User: The target is UPF0235 protein HYPDE_39368, from Pseudomonadota.

Target sequence: MSDVRDGAFPERKPWRHGAACVIAHFRLTPKSSKDAVEGVTSTSDGPAFQARVRAVPEHGAANEALEELVARWLNLPKRSVSLASGGKSRLKALRIAGEPEALDRLLQMKINEFQR

Starting antibody Fv, numbered sequentially along each chain: VH: QVQLQQSDAELVKPGASVKISCKASGYDIIKYFIHWVKQKPEQGLEWIGYIYLLIEFTKYNEKFKGKATLTADKSSSTAYMQLNSLTSEDSAVYFCKMWPIDYWGQGTTLTVSS VL: DIVMTQSQKFMSTSLGNRVSVTCKASQNIDTYLAWFQQKPGQSPKTLIYSASKRHSGVPDRFTGSGSGTDFTLTINNVQSEDLAEYFCQQNYTTPRTFGGGTKLEIK

A model of the two together, with the target as the first chain:
């Protein structure tokens, strides 16, 4: 027996609340032709923002480029964004400092921009 | 150095309104959360709410909805709190705080007296 | 609302001693707790965030510990400039709430 229902399930978001922050998940493609956050994709660990950076995938360079890209993408101070996990993985978790409810609103606005 | 400069102390009559300012220097307030806190000697500290100007978002403690209105002006890097329908219970020192970098204003003393 | 309780309103000590200021939350707040210092006539200043992490510029004689519901700010080698009131605050959920404060006197 299969369940063929599609549609309006509760939204799974590529971020969760943490202590005075959100933890947002990214799938990073290094050595790309551009620095961009391009949408949301499915991963084995759940939904993640799809990100590309020009930086090579050497220890630290791609991670730093991702942190800078995300800060610029969200118009936040550079120090507000830091790697929480996934140092050598393409699946990254970033800590974004701020009030979780406000950051919920900000990140949802960014998702909506992908759909235009 | 970053400083949060608040407006001067106010002495007002019951029923009036007051607007307290909090000017940031050294930082662009659009990128930060500006919190407001009320302090009374015998009742301690109470969180009023915050404004996040980047997306024009405000969050209020339910206790202060209708009493306080939080606004900000990007061009002057100034946050404001208006307090309405003042009573003696509103007499307190009010602080603004820029977060998450955690700088506090010097406080504004409000005295509501008949 | 989460009630934050500091059971000691006043504490008295001598220079060089160790004191512990306690704070209890009415529910589990994990480590989402900050400690503030307020000296007479001044605005509050953050000492500790995330229950145990020292804010920039805070001397290492200030340490925070605890998680869940029971939290402690420890001041080692108390100095005269530590004459102040100490507050805890939870940032687990809104509304943010504060403890009632503990005034430290130095003999």
């Amino acid at each position: 027996m299969s369940d063929v229902r599609d549609g309006a399930f509760p939204e799974r978001k590529p971020w969760r609340h943490g202590a005075a922050c959100v933890i947002a998940h990214f799938r990073l493609t290094p050595k790309s032709s551009k620095d961009a956050v391009e949408g949301v994709t499915s991963t084995s660990d759940g939904p993640a923002f799809q990100a590309r950076v020009r930086a090579v995938p050497e220890h630290g360079a791609a991670n730093e480029a991702l942190e800078e890209l995300v800060a610029r993408w969200l118009n936040l101070p550079k120090r507000s964004v830091s790697l929480a996990s996934g140092g050598k993985s393409r699946l990254k978790a970033l800590r974004i400092a701020g009030e979780p409810e406000a950051l919920d609103r900000l990140l949802q606005m960014k998702i909506n921009e992908f759909q235009r | 150095q970053v400083q949060l400069q608040q407006s001067d102390a106010e002495l007002v009559k019951p029923g009036a309104s007051v607007k307290i300012s909090c000017k940031a220097s050294g930082y662009d307030i659009i990128k930060y959360f500006i919190h407001w806190v009320k302090q009374k000697p015998e009742q301690g500290l109470e969180w009023i709410g915050y404004i996040y100007l980047l997306i024009e978002f405000t969050k209020y403690n339910e206790k202060f909805k209708g009493k306080a209105t939080l606004t900000a002006d990007k061009s002057s890097s100034t946050a404001y709190m208006q307090l309405n329908s003042l009573t003696s219970e509103d007499s307190a020192v009010y602080f603004c705080k820029m977060w998450p970098i955690d700088y506090w204003g010097q406080g504004t003393t409000l005295t509501v007296s008949s | 609302d989460i009630v934050m309780t500091q059971s000691q309103k006043f504490m008295s000590t001598s220079l060089g001693n160790r004191v512990s200021v306690t704070c209890k939350a009415s529910q589990n707040i994990d480590t989402y707790l900050a400690w503030f210092q307020q000296k007479p006539g001044q605005s509050p200043k953050t000492l500790i965030y995330s229950a145990s992490k020292r804010h920039s510029g805070v001397p290492d004689r200030f340490t925070g510990s605890g998680s869940g519901t029971d939290f402690t700010l420890t001041i080692n080698n108390v100095q005269s400039e530590d004459l102040a009131e100490y507050f805890c605050q939870q940032n687990y959920t809104t509304p943010r709430t504060f403890g009632g404060g503990t005034k430290l006197e130095i003999k």

Advisor: Every structure here, and every gain, loss or lack of change, is a computed estimate rather than a measurement.

User: What happens with L to H at position 54 and I to Y at position 55, in VH CDR2?

Advisor: The design underperforms the starting antibody in silico by a wide margin. Originally, VH L54 touches target N75 and L106, while VH I55 lies against target A102, R105, L106 and M109. Aromatic rings may fit this largely hydrophobic patch poorly, but the variant cannot be placed reliably.

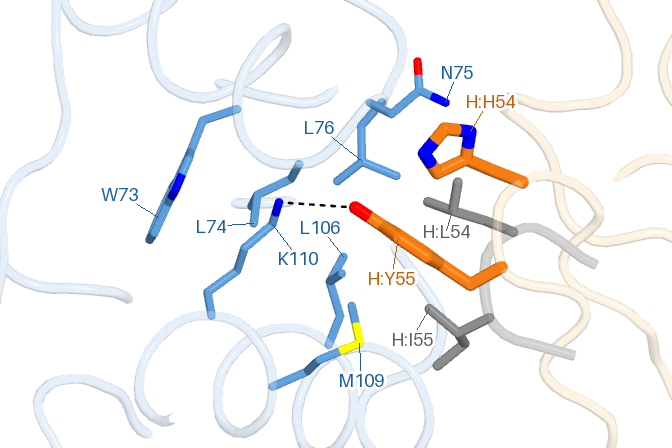
VH L to H at position 54 and I to Y at position 55 near target N75, L106 and M109, with old side chains gray, new ones orange and target residues blue. Only one of the repeated predictions is pictured each time, with dashes for its possible hydrogen bonds; the text counts only contacts that most of the models share.

User: And T to L at position 94, in VL CDR3?

Advisor: Predicted binding is much weaker. The threonine has no stable contact, and leucine only grazes target T41. The antibody shifts, separating VH F33, L54 and F57 from target A102, N75 and R105, respectively, which may explain the cost.

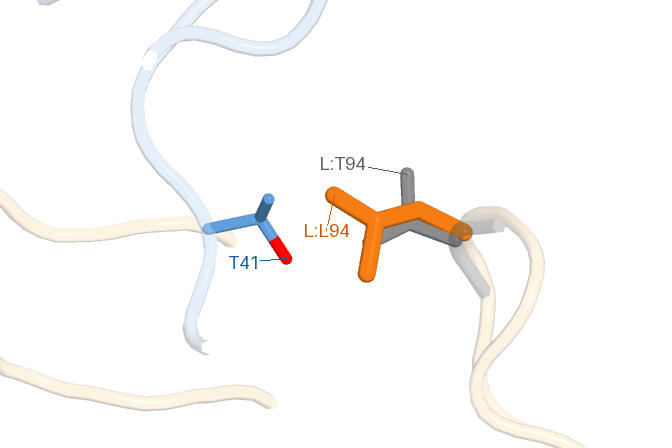
VL T to L at position 94 near target T41, with the old binder laid onto the new pose.

User: What about Y to D at position 50 and L to Y at position 54, in VH CDR2?

Advisor: The pair is predicted to diminish binding sharply. VH Y50 rests against target E99 and A102, so aspartate could bring like charges together, while tyrosine may crowd the space beside target N75 and L106. No dependable pose confirms either idea.

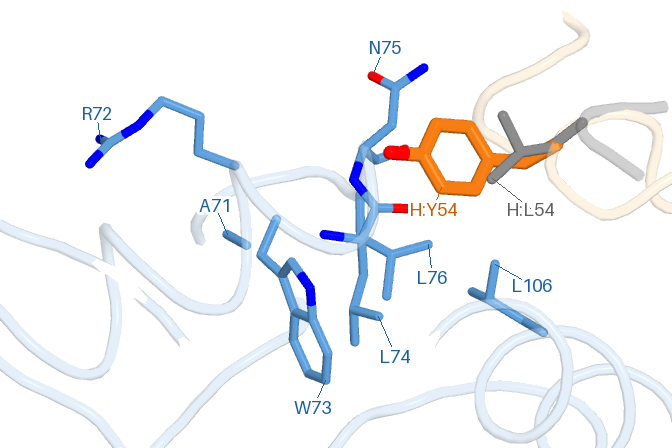
VH L to Y at position 54, laid onto the earlier pose near target N75 and L106.

User: Take Y to R at position 32 in VH CDR1, with R to G at position 96 in VL CDR3.

Advisor: Predicted binding is far weaker. The substitutions remove a ring that touches target P77 and an arginine that forms a salt bridge with target E99. Either loss could matter, and the new arrangement is uncertain.

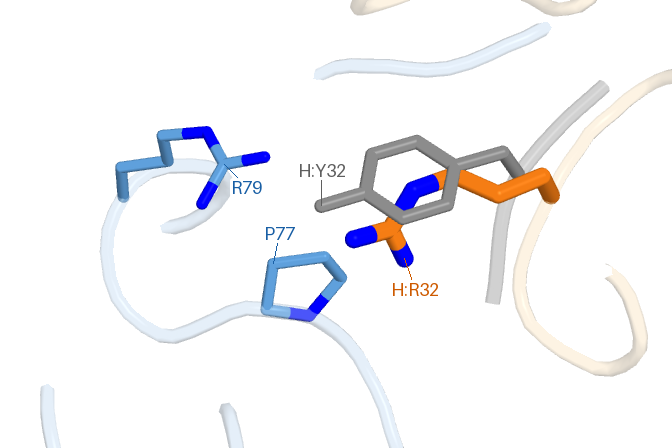
VH Y to R at position 32 near target P77 and R79.

User: How about H to R at position 35 in VH CDR1, with Y to E at position 50 in VH CDR2?

Advisor: This design underperforms badly in silico. Both original residues meet target E99, the histidine through a hydrogen bond. Arginine may be too long here and glutamate could repel the acid, though the model gives no trustworthy placement.

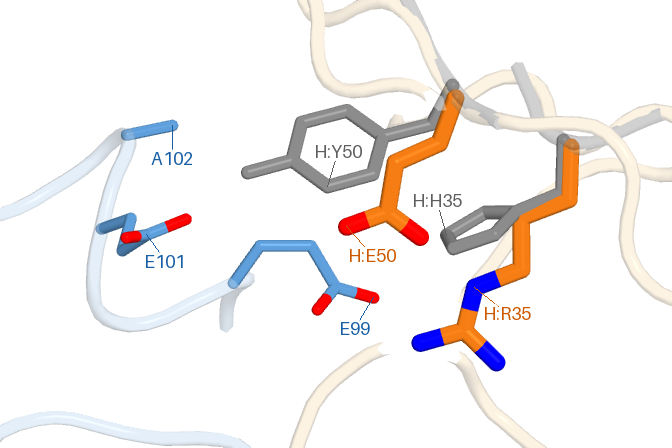
VH H to R at position 35 and Y to E at position 50, laid onto the earlier pose near target E99.

User: And Y to W at position 50 in VH CDR2, with Y to R at position 32 in VL CDR1?

Advisor: Together they are predicted to diminish binding greatly. A larger ring replaces the one beside target E99 and A102, and the VL tyrosine that hydrogen-bonds to the target A19 backbone is gone. With the pose unresolved, the cause is unclear.

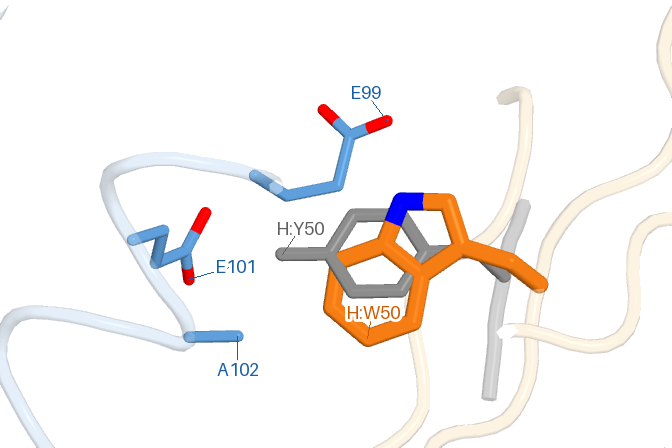
VH Y to W at position 50 near target E99 and A102.

User: What of Y to M at position 50 in VH CDR2, with W to T at position 99 in VH CDR3?

Advisor: Predicted binding is again much weaker, with no reliable pose. Both rings flanking target E99 disappear, including the tryptophan that also touches target A20 and G98. Every replacement of VH Y50 so far accompanies a large loss, suggesting that tyrosine matters, although none is tested alone.

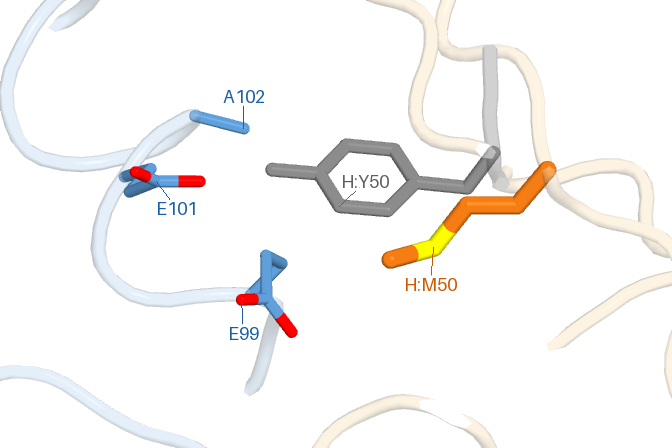
VH Y to M at position 50 near target E99 and A102.

User: Consider I to D at position 101 in VH CDR3, with Y to N at position 32 in VL CDR1.

Advisor: This outperforms the starting antibody in silico and becomes the current lead. Where isoleucine simply touches target R79, aspartate forms a salt bridge. Asparagine gives up the hydrogen bond to target A19 and only brushes A19 and A20, while VH Y52 gains contact with target L106. Charge pairing is a plausible cause, though not an isolated one.

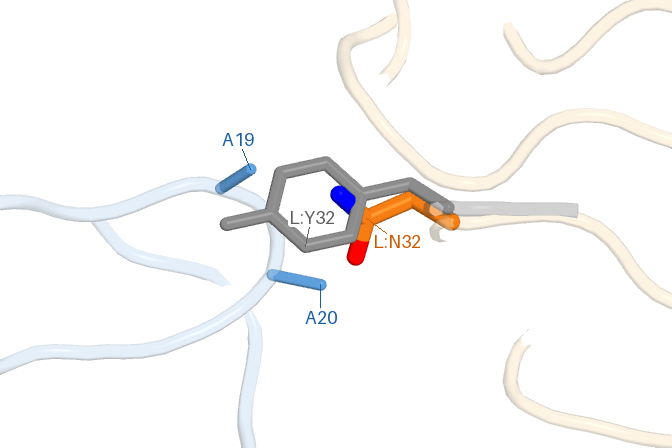
VL Y to N at position 32 near target A19 and A20, with the old binder laid onto the new pose.

User: What does L to Q at position 54 in VH CDR2 do?

Advisor: It is predicted to boost binding, making this design the current lead. Glutamine trades leucine's contact with target L106 for hydrogen bonds to the backbone of target L74 and N75. A slim, flexible amide probably reaches those groups more easily than the histidine or tyrosine in earlier pairs.

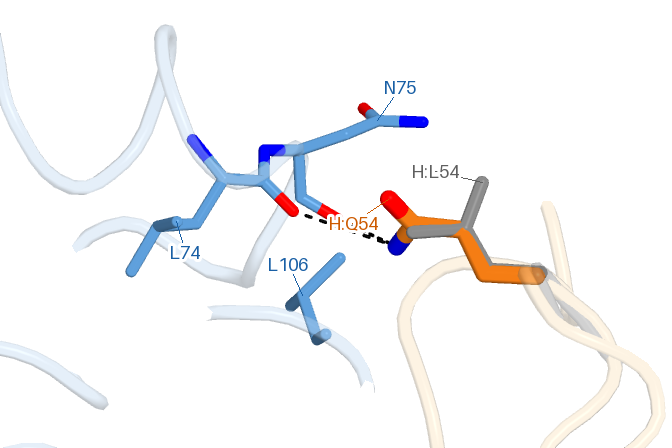
VH L to Q at position 54 near target L74, N75 and L106.

User: And K to H at position 31 in VH CDR1, with I to L at position 55 in VH CDR2?

Advisor: The design falls far behind, underperforming the current lead in silico. Histidine keeps lysine's contacts with target N75, L76 and P77 and adds hydrogen bonds to N75. Leucine, like isoleucine, touches target R105, L106 and M109. These contacts do not explain the loss.

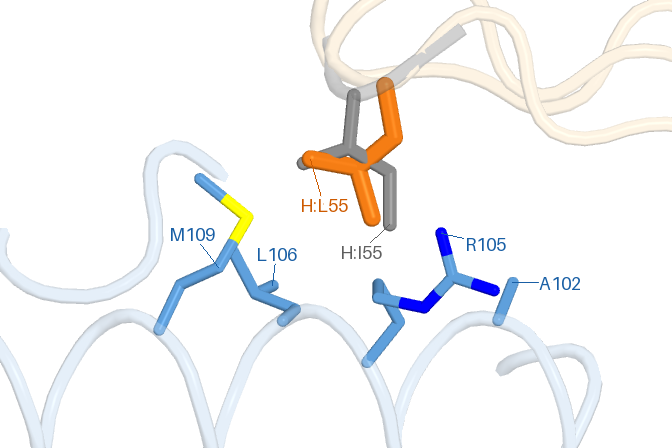
VH I to L at position 55 near target R105, L106 and M109.

User: What about F to M at position 33 in VH CDR1, with F to S at position 57 in VH CDR2?

Advisor: Predicted binding is far weaker. Methionine keeps target G98 and E99 but loses A102 and L103. Serine loses target E101 and scarcely reaches A102 and R105. Hydrogen bonds rearrange too: VH H35 loses its bond to target E99, while the VH CDR3 backbone gains bonds to target R79. The rings probably provide coverage of the helix that these gains cannot replace.

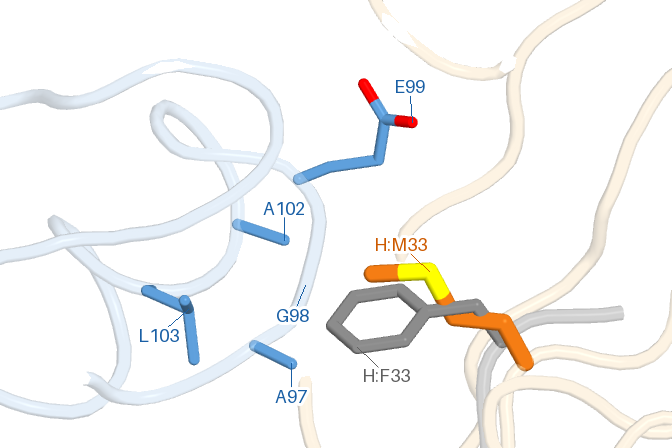
VH F to M at position 33 near target G98, E99, A102 and L103.

User: Take Y to F at position 52 in VH CDR2, with W to S at position 99 in VH CDR3.

Advisor: The design outperforms the current lead in silico and takes its place. Phenylalanine keeps tyrosine's contacts with target L76, A102 and L106, and shedding the hydroxyl may suit that nonpolar patch. Serine abandons tryptophan's contacts with target A20, G98 and E99, so those appear dispensable here. Neither substitution can claim the gain alone.

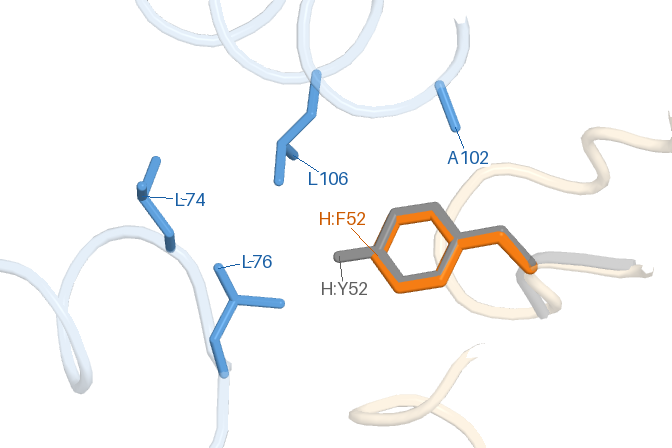
VH Y to F at position 52 near target L76, A102 and L106.

User: How about Y to V at position 103 in VH CDR3, with N to H at position 91 in VL CDR3?

Advisor: Predicted binding is about the same, so the current lead stays. Neither VH residue engages the target steadily, and VL histidine skims target A19 and A20 as asparagine does. A new backbone hydrogen bond from VH P100 to target R79 brings no evident benefit.

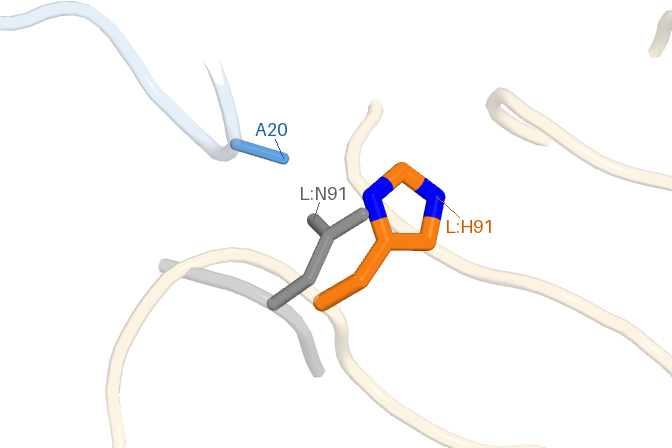
VL N to H at position 91 near target A20.

User: And F to W at position 52 and K to R at position 59, in VH CDR2?

Advisor: These are predicted to diminish binding. Tryptophan adds contact with target L103, but VH I55 loses target L106, possibly through crowding. Arginine preserves the salt bridge to target E101 without lysine's close packing.

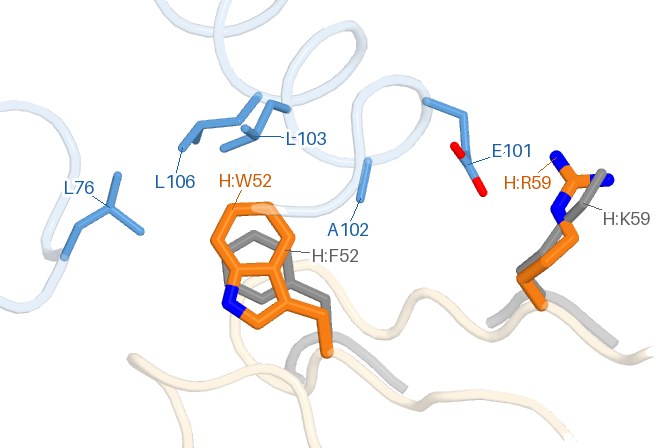
VH F to W at position 52 and K to R at position 59 near target E101, L103 and L106.

User: What of K to N at position 31 in VH CDR1, with F to H at position 57 in VH CDR2?

Advisor: This underperforms the current lead in silico. Asparagine hydrogen-bonds to target N75 but loses L76. Histidine keeps phenylalanine's contacts and hydrogen-bonds to target R105, which VH I55 no longer touches. The polar gains may not repay the lost packing.

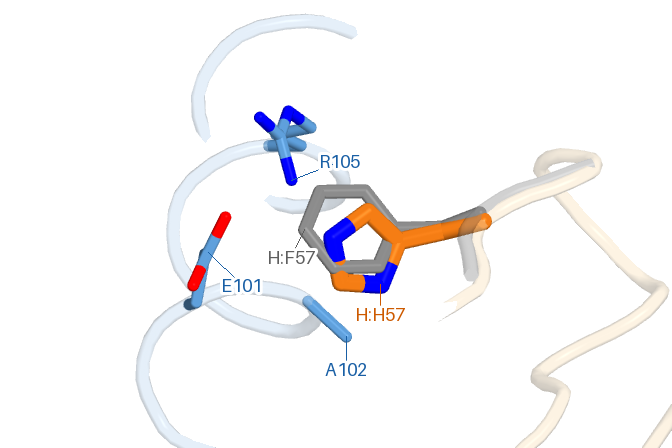
VH F to H at position 57 near target E101, A102 and R105.

User: Consider F to L at position 52 and I to L at position 55, in VH CDR2.

Advisor: Predicted binding is essentially unchanged, and the current lead stands. VH L52 keeps only target A102, while VH L55 loses it but retains target R105, L106 and M109. Leucine seems tolerable at both sites, hinting that VH H31 drives the earlier loss seen alongside VH L55.

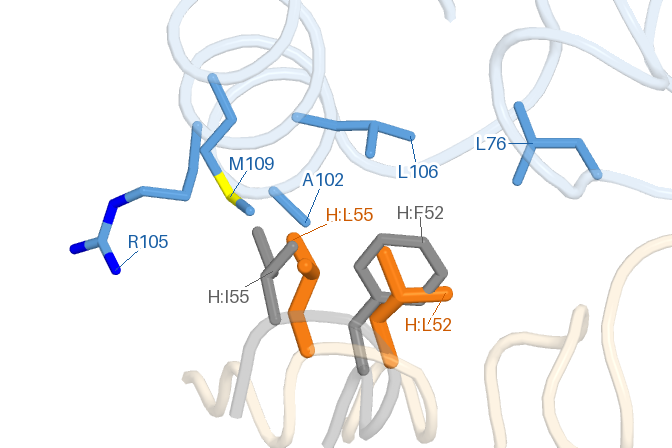
VH F to L at position 52 and I to L at position 55 near target A102, L106 and M109.

User: And I to T at position 30 in VH CDR1, with H to F at position 55 in VL CDR2?

Advisor: The design ties the current lead in silico and is not kept. Threonine turns a glancing contact with target N75 into a hydrogen bond, perhaps offset by VH I55 losing target A102. Neither VL residue makes lasting contact.

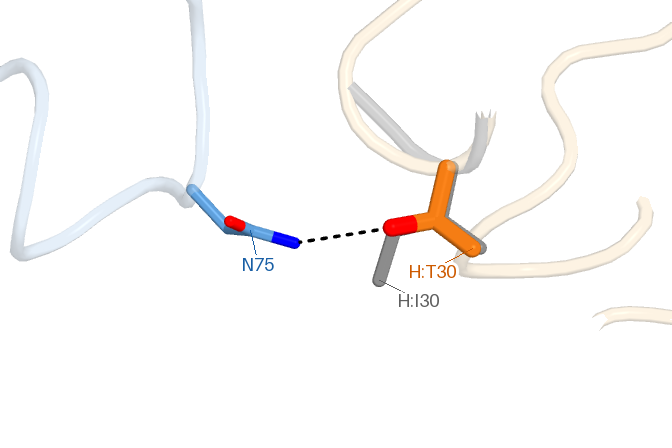
VH I to T at position 30 near target N75.

User: Which design is best overall, and what does this target want?

Advisor: The best combines VH F52, Q54, S99 and D101 with VL N32. Its predicted binding is far stronger than the starting antibody's, with a confidently modelled interface.

Final sequence: VH: QVQLQQSDAELVKPGASVKISCKASGYDIIKYFIHWVKQKPEQGLEWIGYIFLQIEFTKYNEKFKGKATLTADKSSSTAYMQLNSLTSEDSAVYFCKMSPDDYWGQGTTLTVSS VL: DIVMTQSQKFMSTSLGNRVSVTCKASQNIDTNLAWFQQKPGQSPKTLIYSASKRHSGVPDRFTGSGSGTDFTLTINNVQSEDLAEYFCQQNYTTPRTFGGGTKLEIK

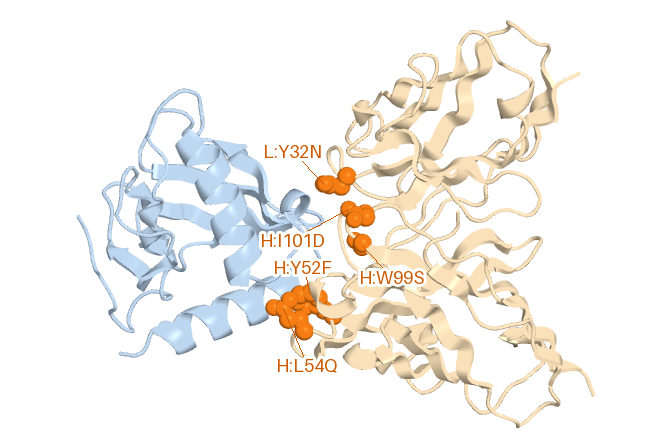
The final complex, with the target pale blue, the binder pale orange and side chains differing from the start as orange spheres.

The predictions favor nonpolar coverage of the target helix around A102 and L106, with aromatics at VH 33, 50 and 57 and moderately sized hydrophobic residues at VH 52 and 55. They favor complementary polar groups nearby: VL R96 and VH H35 for target E99, VH K59 for target E101, and VH D101 for target R79. Along the target's L74 to P77 stretch, they favor glutamine at VH 54 for backbone hydrogen bonds, with VH K31 and Y32 retained.

The predictions argue against leucine at VL 94. Less certainly, since the substitutions come in pairs, they discourage acids facing target E99, bulky rings at VH 54 or 55, tryptophan at VH 52, and trading packing for extra hydrogen bonds at VH 31 or 57.